The target is a bacterial transposase IS200-like domain-containing protein.

Target sequence: MLHNQIFKKRRSIRLKGYDYSQSGFYFITICTKNMKCIFGEIKNGSMLANQYGKIAGDAWLQTMEIRTNVRLHAFVIMPNHIHGIIEINTSRGELHSPAQEHSPAPTKQTPVPEQQQQKQQRGTSNTVGAIVRGYKASVTRQIKLIDDTIETVWHRNYYEHIIRDERSYENITNYINNNPEKWQADKFHRTGE

Starting binder sequence: MDDKDIRQYAEVILDTGIYKGTPSSLESAREFLRYENLTDEEIERIIAEARRIHEERRRRARR

Modelled complex:
């Protein structure tokens, strides 16, 4: 894949009526509550996912199947967090400026305006927040189905940062792919024990 | 952790905008780095390197 061409295309094209404020490549980090290593462990620089880690990974991949304006790039499931890059294309909706917004219909029934209809489309992926919220909910639900003693999986907040150039994209991609190798498991595992 | 690893983490927090060269972004960077299973000493070394790189990038941007 030509990473340079992806960023070049994104910066050079503007369509009238599009809201580009959400478009771009986003680095995302989602962390477990209290840094608990619930997804597995690192051994010899490799992530050994347990069943919860497999749920987290599978749910991340399902995001592309659910949201047509989202593309998944590099990602990793770590014992207590995940990192990923998602690409958002916000081309939907802006091509739907129908001349019939002024409905001549009687007001007895308030027709659902297209704007209200869009708001009711289950929080389709206009924002990173909606994507992350749906992902976190899916993982939590699936984990609770197999372990109902778990009350909370995730830390309340997540980290989100837009990637603005090709060099940063490459550096962050490498960081994600090498994250298991750089995990300091031996140092953290038992200093002072 | 060797100097290469310190620099890689420092570049990541700068490239992602987690650290922006401001005092408030320092706390965000520290919180982020705690999830990477790093000791406080390692985190402060990374922060010091990120501040150094940030100042160098600012100096070059003024040319």

All structures and binding effects described here are model predictions, and experiments might show something different.

## Variant 1: Y35V/N37G

The starting binder served as the parent sequence, the best design so far, against which each variant was compared. Its Y35, in helix 2, packed against the target's C31, M35, N80 and H81 and formed hydrogen bonds with T32 and H81. N37, in the following loop, lay against target W183 and hydrogen-bonded to the backbone of Q184.

The Y35V/N37G variant was predicted to bind worse and was discarded. It could not be placed reliably on the target. Valine lacks the reach of tyrosine, and glycine has no side chain, so either change could have removed useful contacts.

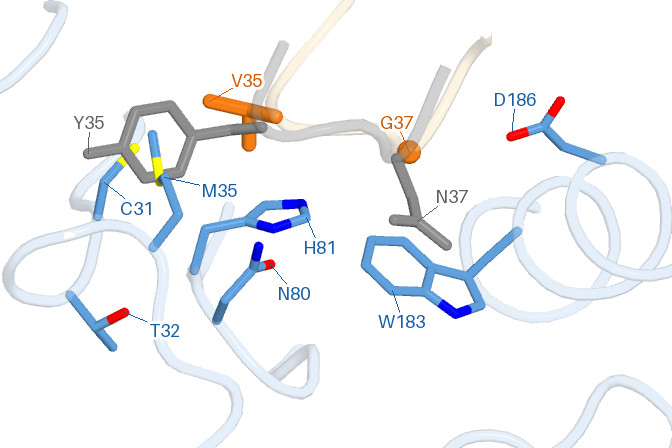
Y35V/N37G is shown near target C31, M35, H81 and W183, with old side chains in gray, new ones in orange and target residues in blue. Throughout, dashed lines are the polar contacts of just the one model drawn; the discussion ignores those that don't recur across predictions.

## Variant 2: Y35T/E36Y

Both changes fell in helix 2 of the binder. Y35 rested against the target patch around C31, while E36 formed hydrogen bonds with target H81, H83, Y175 and N179.

The prediction marked this variant as probably a far worse binder, and it was dropped. No dependable binding geometry emerged. The pair removed a large ring at one position and replaced a carboxylate with a bulky ring at the next, and their effects could not be separated.

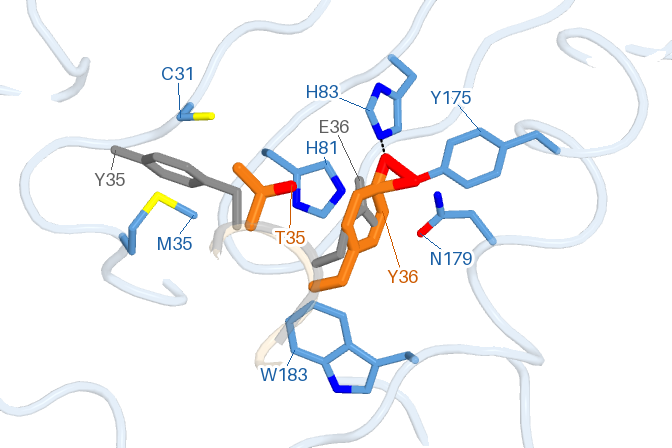
Y35T/E36Y is shown with target C31, M35, H81, H83, Y175 and N179.

## Variant 3: N37Q/L38N

These changes altered the binder loop after helix 2, where N37 contacted target W183 and Q184, and L38 only grazed Q184.

Relative to the parent sequence, N37Q/L38N seemed to disfavor complex formation in the model and was not kept. The binder shifted: Q37 packed against target M35 and hydrogen-bonded through its backbone to R190, while N38 found no consistent partner. Binder D15 and Y35 gained contacts, but helix 1 lost its links to target K182 and the packing of Y9 on Y175. These losses may have outweighed the gains.

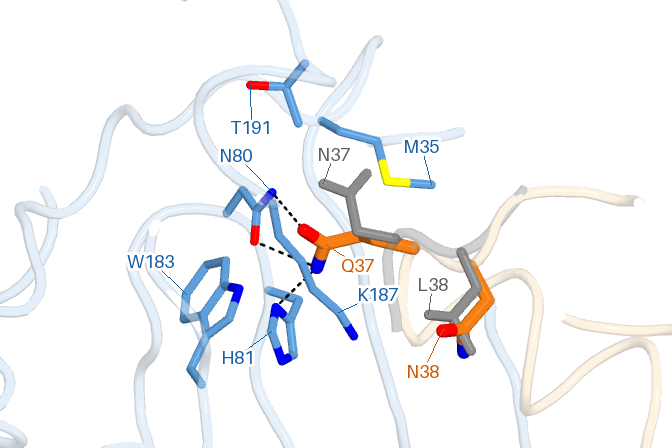
N37Q/L38N is shown near target M35, W183 and K187, with the old binder laid onto the new pose.

## Variant 4: Q8Y

Q8, in helix 1 of the binder, formed a hydrogen bond with target K182.

With tyrosine there, the interface was predicted to bind better, and this variant became the parent sequence. Y8 packed against both Y175 and K182 of the target. An aromatic ring can cover another ring and the hydrocarbon stem of a lysine, which probably offered more than an exposed hydrogen bond. The gain came despite lost contacts between binder Y9 and target Y175, T16 and H161, and Y35 and H81.

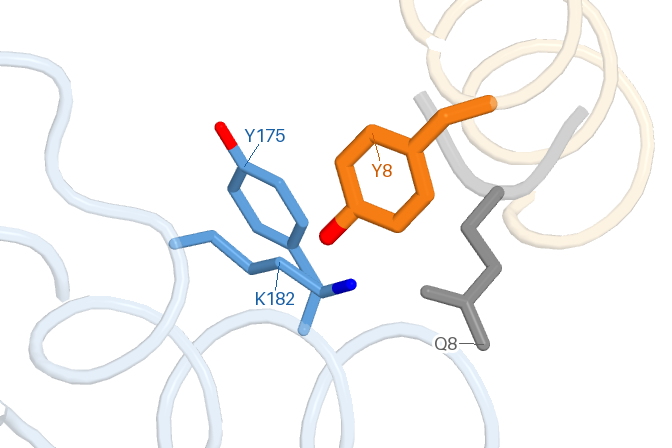
Q8Y is shown with target Y175 and K182.

## Variant 5: E31R

E31, in helix 2 of the binder, lay against target Y159. Arginine reversed its charge and lengthened the side chain.

On this parent sequence, E31R was probably a much poorer binder according to the prediction, and it was set aside. The model did not settle on a trustworthy complex, leaving no contacts to explain the result.

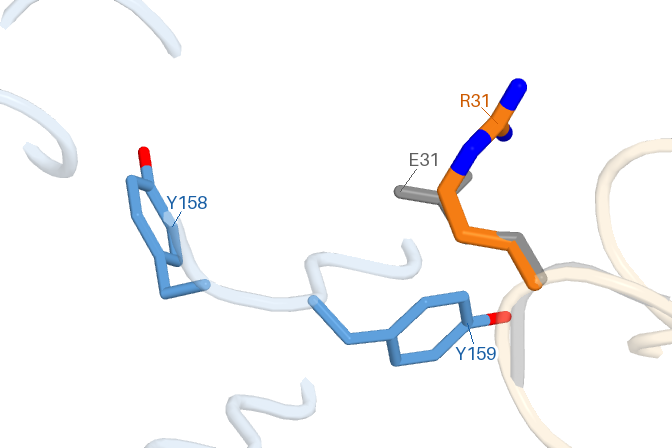
E31R is shown beside target Y158 and Y159, with the variant laid onto the earlier design's pose.

## Variant 6: E36K

In the parent sequence, binder E36 hydrogen-bonded to target H83 and Y175 and also packed against Y175.

E36K seemed to disfavor complex formation strongly in the model, so glutamate stayed. K36 nevertheless formed hydrogen bonds with target H81, H83, Y175 and N179, and binder Y35 gained one to the backbone of M35. Meanwhile, binder F32 lost its packing against target F27 and Y159. The positive charge may have suited this site poorly, and the added hydrogen bonds apparently did not compensate for the lost aromatic packing.

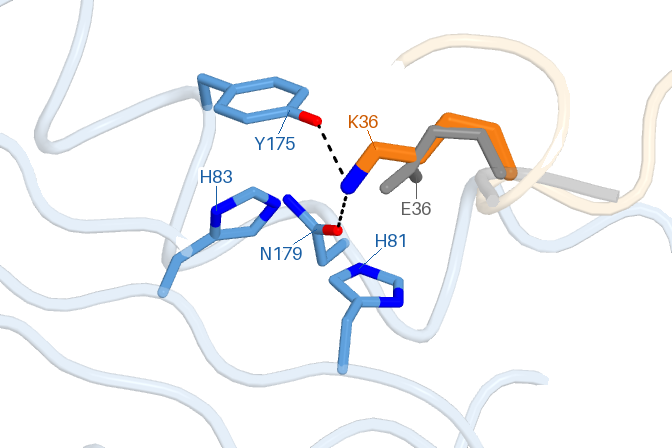
E36K is shown with target H81, H83, Y175 and N179, with the old binder laid onto the new pose.

## Variant 7: T16V

T16, in helix 1 of the binder, packed against target I172 and hydrogen-bonded through its backbone to S168. Valine has nearly the same shape, with a methyl group in place of the hydroxyl.

The T16V interface was predicted to bind far worse, and the change was rejected. The binder moved, bringing V16 against target F27 and its backbone to H161, while binder F32 lost contact with F27. Valine may have drawn helix 1 toward this hydrophobic spot at the expense of F32.

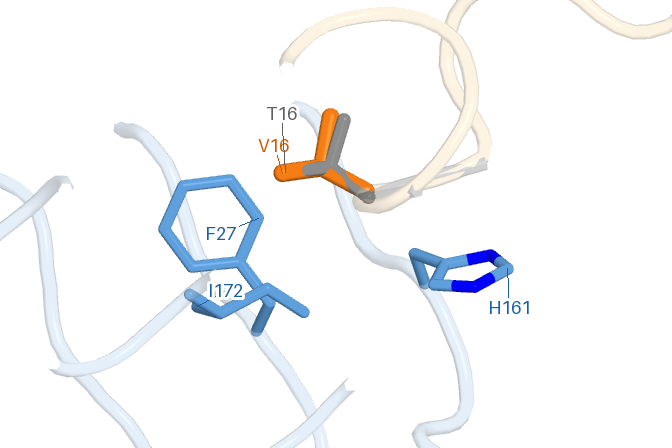
T16V is shown with target F27, H161 and I172, with the old binder laid onto the new pose.

## Variant 8: L38Y

Binder L38, in the loop after helix 2, made only glancing contact with target K187 and R190.

The prediction rated L38Y as probably a better binder, and it joined Q8Y in the parent sequence. Y38 packed against target K187. The longer, flat side chain likely turned a marginal contact with this lysine into a steady one.

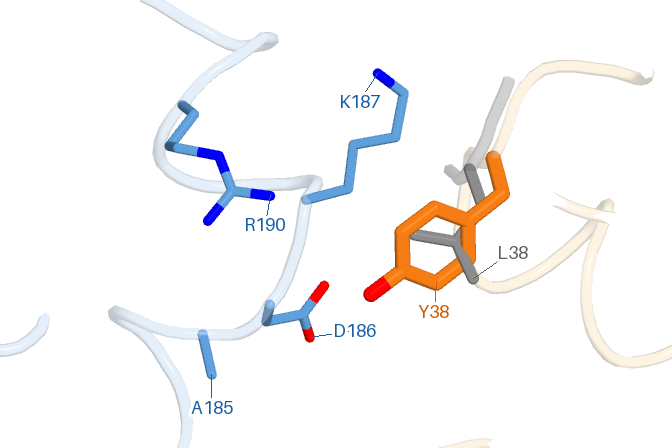
L38Y is shown with target A185, D186, K187 and R190.

## Variant 9: T16Q/Y38D

Binder T16 now packed against target N171 and I172 and retained its backbone hydrogen bond to S168. In the loop, Y38 lay against target K187.

Compared with the parent sequence, T16Q/Y38D appeared to weaken predicted complex formation greatly and was discarded. Its position on the target was uncertain. Glutamine may have been too long for the site at 16, and aspartate removed the ring at 38, but neither change could be blamed alone.

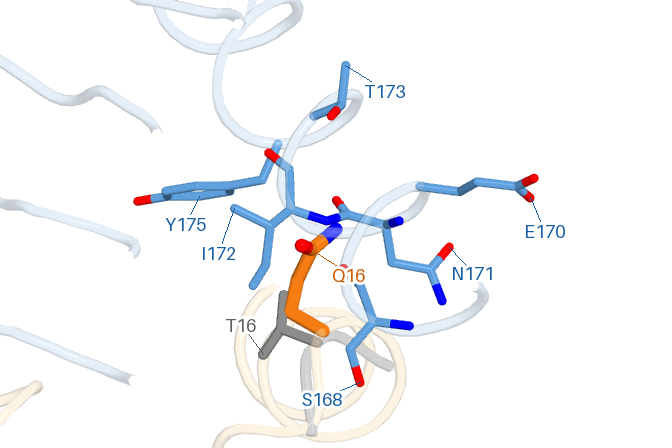
T16Q is shown near target S168, N171 and I172, with the variant laid onto the earlier design's pose.

## Variant 10: T16V

Valine was introduced at binder position 16 again, now in a sequence carrying Y38. The threonine it replaced contacted target S168, N171 and I172.

This variant was predicted to bind far worse, and T16 remained. No convincing complex was obtained. The same result in two backgrounds suggested that threonine's hydroxyl mattered as well as its shape, although the contacts did not reveal how.

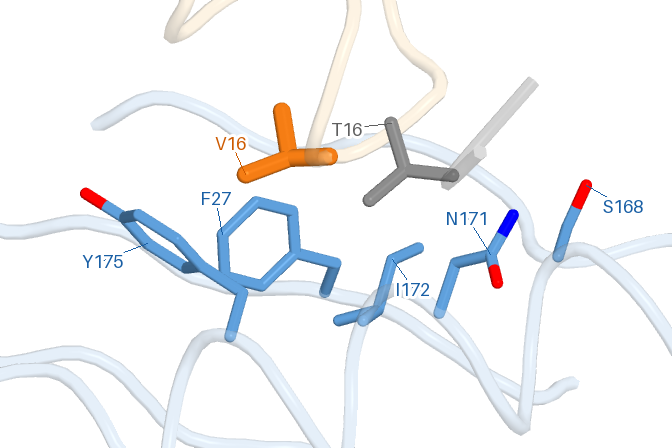
T16V is shown with target F27, S168, N171, I172 and Y175.

## Variant 11: Y35I

In this parent sequence, binder Y35 packed against target C31, H155, N157, Y158 and Y159 and hydrogen-bonded to the backbone of Y158.

Y35I was computed to be probably a far weaker binder and was not retained. I35 touched target T29, C31 and Y159 but lost H155, N157 and Y158. Binder I18 gained contact with Y159, while helix 1 lost packing on Y175 and N171 and the salt bridge from D15 to target R167. Isoleucine was probably too short to span the site, and its side chain could not form a hydrogen bond.

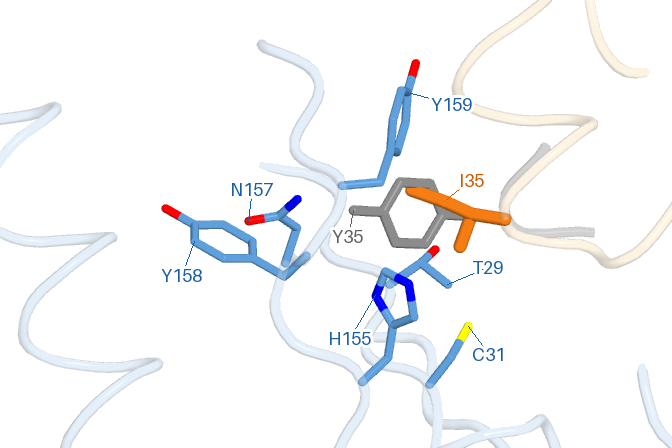
Y35I is shown with target T29, C31, H155, N157, Y158 and Y159.

## Variant 12: F32S

F32, in helix 2 of the binder, sat among the target's aromatic F27, Y159 and Y175.

Relative to the parent sequence, F32S seemed to work strongly against complex formation in the model, and phenylalanine was kept. The variant had no reliable docked position. A small, polar serine would probably have left a gap among the target rings that phenylalanine had filled.

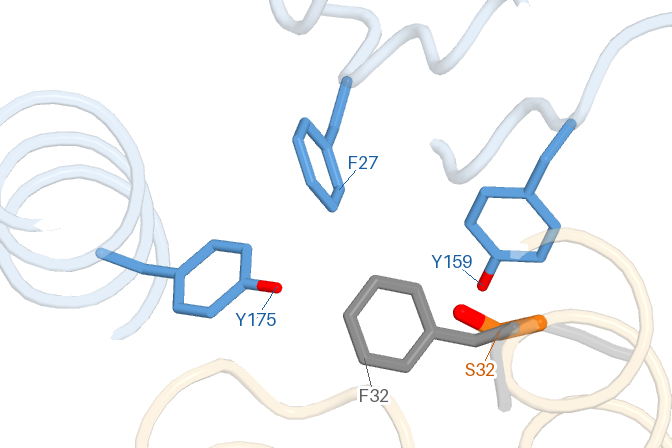
F32S is shown with target F27, Y159 and Y175, with the variant laid onto the earlier design's pose.

## Variant 13: E31R/Y38W

This variant combined changes in helix 2 and the following loop. Binder E31 packed against target Y159, and Y38 against target K187.

The E31R/Y38W interface was predicted to bind better, and both changes entered the parent sequence. R31 kept the packing on Y159 and added a hydrogen bond to the backbone of target Y158, an interaction well suited to arginine's long reach. The broader ring of W38 covered Q184 as well as K187, and binder Y35 gained contact with target T29. Neither change could be credited alone. E31R had fared badly with leucine at 38, so its effect appeared to depend on the surrounding sequence.

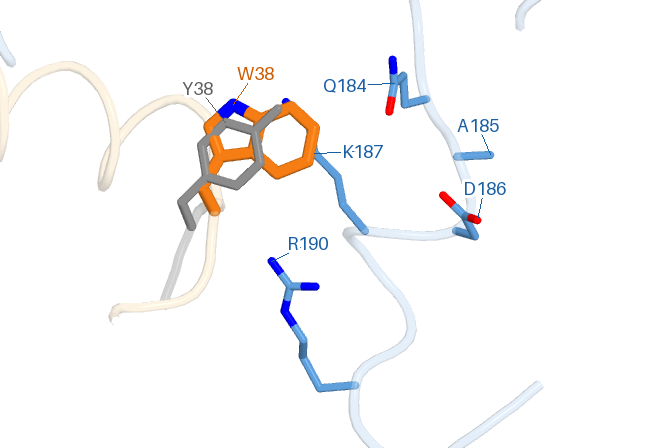
Y38W is shown with target Q184, D186, K187 and R190.

## Variant 14: Y35L

Binder Y35 now contacted target T29, C31, H155 and N157 through Y159, and still hydrogen-bonded to the backbone of Y158.

Y35L was probably a much worse binder by prediction and was dropped. L35 reached only C31 and Y159. Binder T16 gained a backbone hydrogen bond to target H161 but lost N171, Y9 lost its hydrogen bond to Y175, and W38 lost Q184. As with isoleucine, hydrophobicity alone seemed insufficient where tyrosine supplied length, a ring and a hydroxyl.

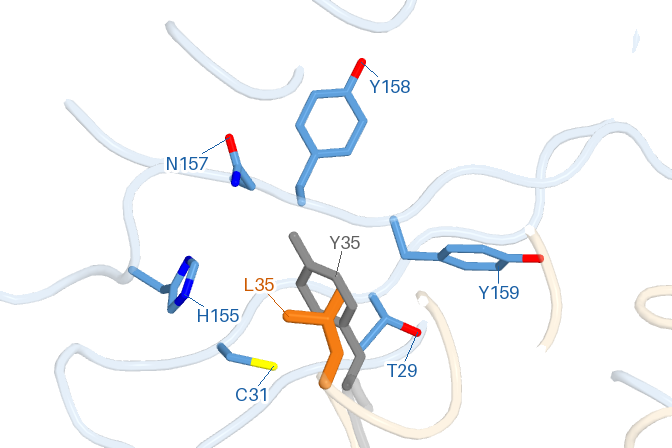
Y35L is shown with target T29, C31, H155, N157, Y158 and Y159.

## Variant 15: W38N

In the binder loop, W38 packed against target Q184 and K187.

W38N seemed to leave predicted complex formation about the same, so the parent sequence kept tryptophan. N38 hydrogen-bonded to K187, while binder Y9 lost its contacts with target Y175 and T16 its packing on N171. Position 38 apparently could engage K187 through either a ring or a polar group, so a large side chain was not essential.

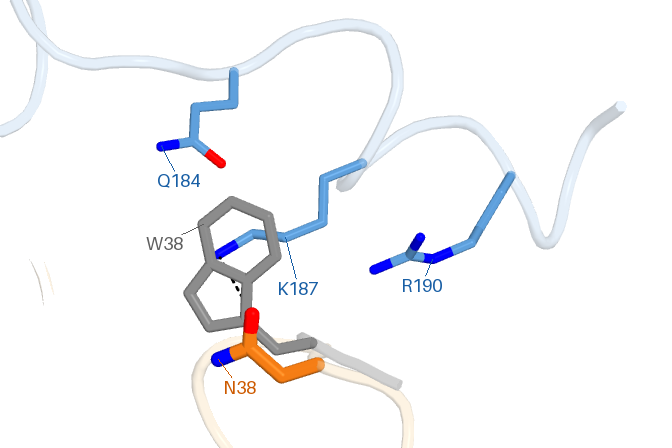
W38N is shown with target Q184, K187 and R190.

## Variant 16: N37T

Binder loop residue N37 packed against target M35 and F188. It also hydrogen-bonded to the backbone of K187 and, through its own backbone, to R190.

The N37T variant was predicted to bind far worse and was rejected. T37 retained only the contact with M35. Binder Y9 also lost its hydrogen bond to target Y175, and Y35 its packing on T29. Asparagine's amide and backbone preferences probably suited this loop in a way that branched threonine could not match, consistent with the poorer variants containing glycine or glutamine here.

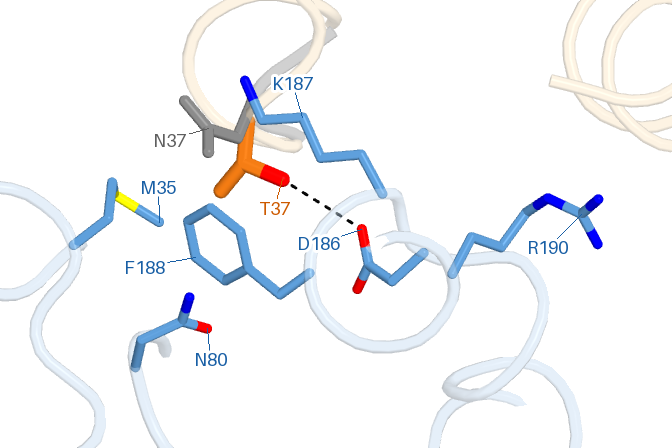
N37T is shown with target M35, K187, F188 and R190.

## The resulting design

The best design was variant 13, which carried Q8Y/E31R/L38W relative to the start. It was predicted to bind far better than the starting binder, with a confidently modelled interface.

Final binder sequence: MDDKDIRYYAEVILDTGIYKGTPSSLESARRFLRYENWTDEEIERIIAEARRIHEERRRRARR

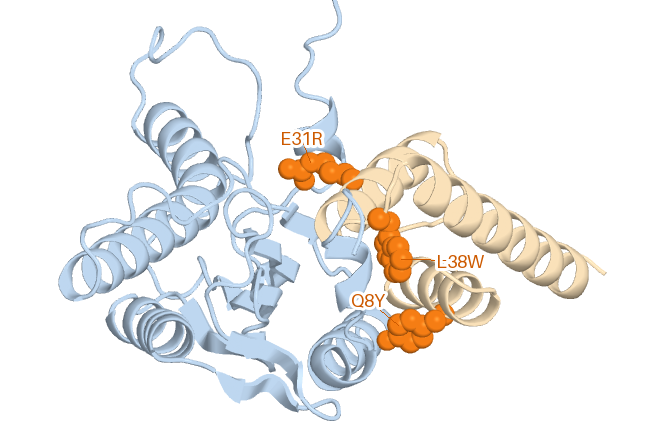
The whole final complex is shown with the target in pale blue, the binder in pale orange and the side chains that differ from the start as orange spheres.

The predictions favored a binder with an aromatic center on helix 2: F32 among target F27, Y159 and Y175, and Y35 reaching from T29 and C31 to the backbone of Y158. Beside them, they favored glutamate at 36, bonded to target H83, Y175 and K187, and asparagine at 37, against M35 and F188. On helix 1, they favored tyrosine at 8 over target Y175 and K182, and a small, hydroxyl-bearing threonine at 16 against N171 and I172.

Position 38 was more tolerant, with tyrosine, tryptophan and asparagine each able to engage target K187. Arginine at 31 was favorable only in the company of other changes. The changes to avoid, by these predictions, were shrinking F32, replacing Y35 with an aliphatic residue, reversing the charge of E36, and substituting valine at 16 or threonine at 37.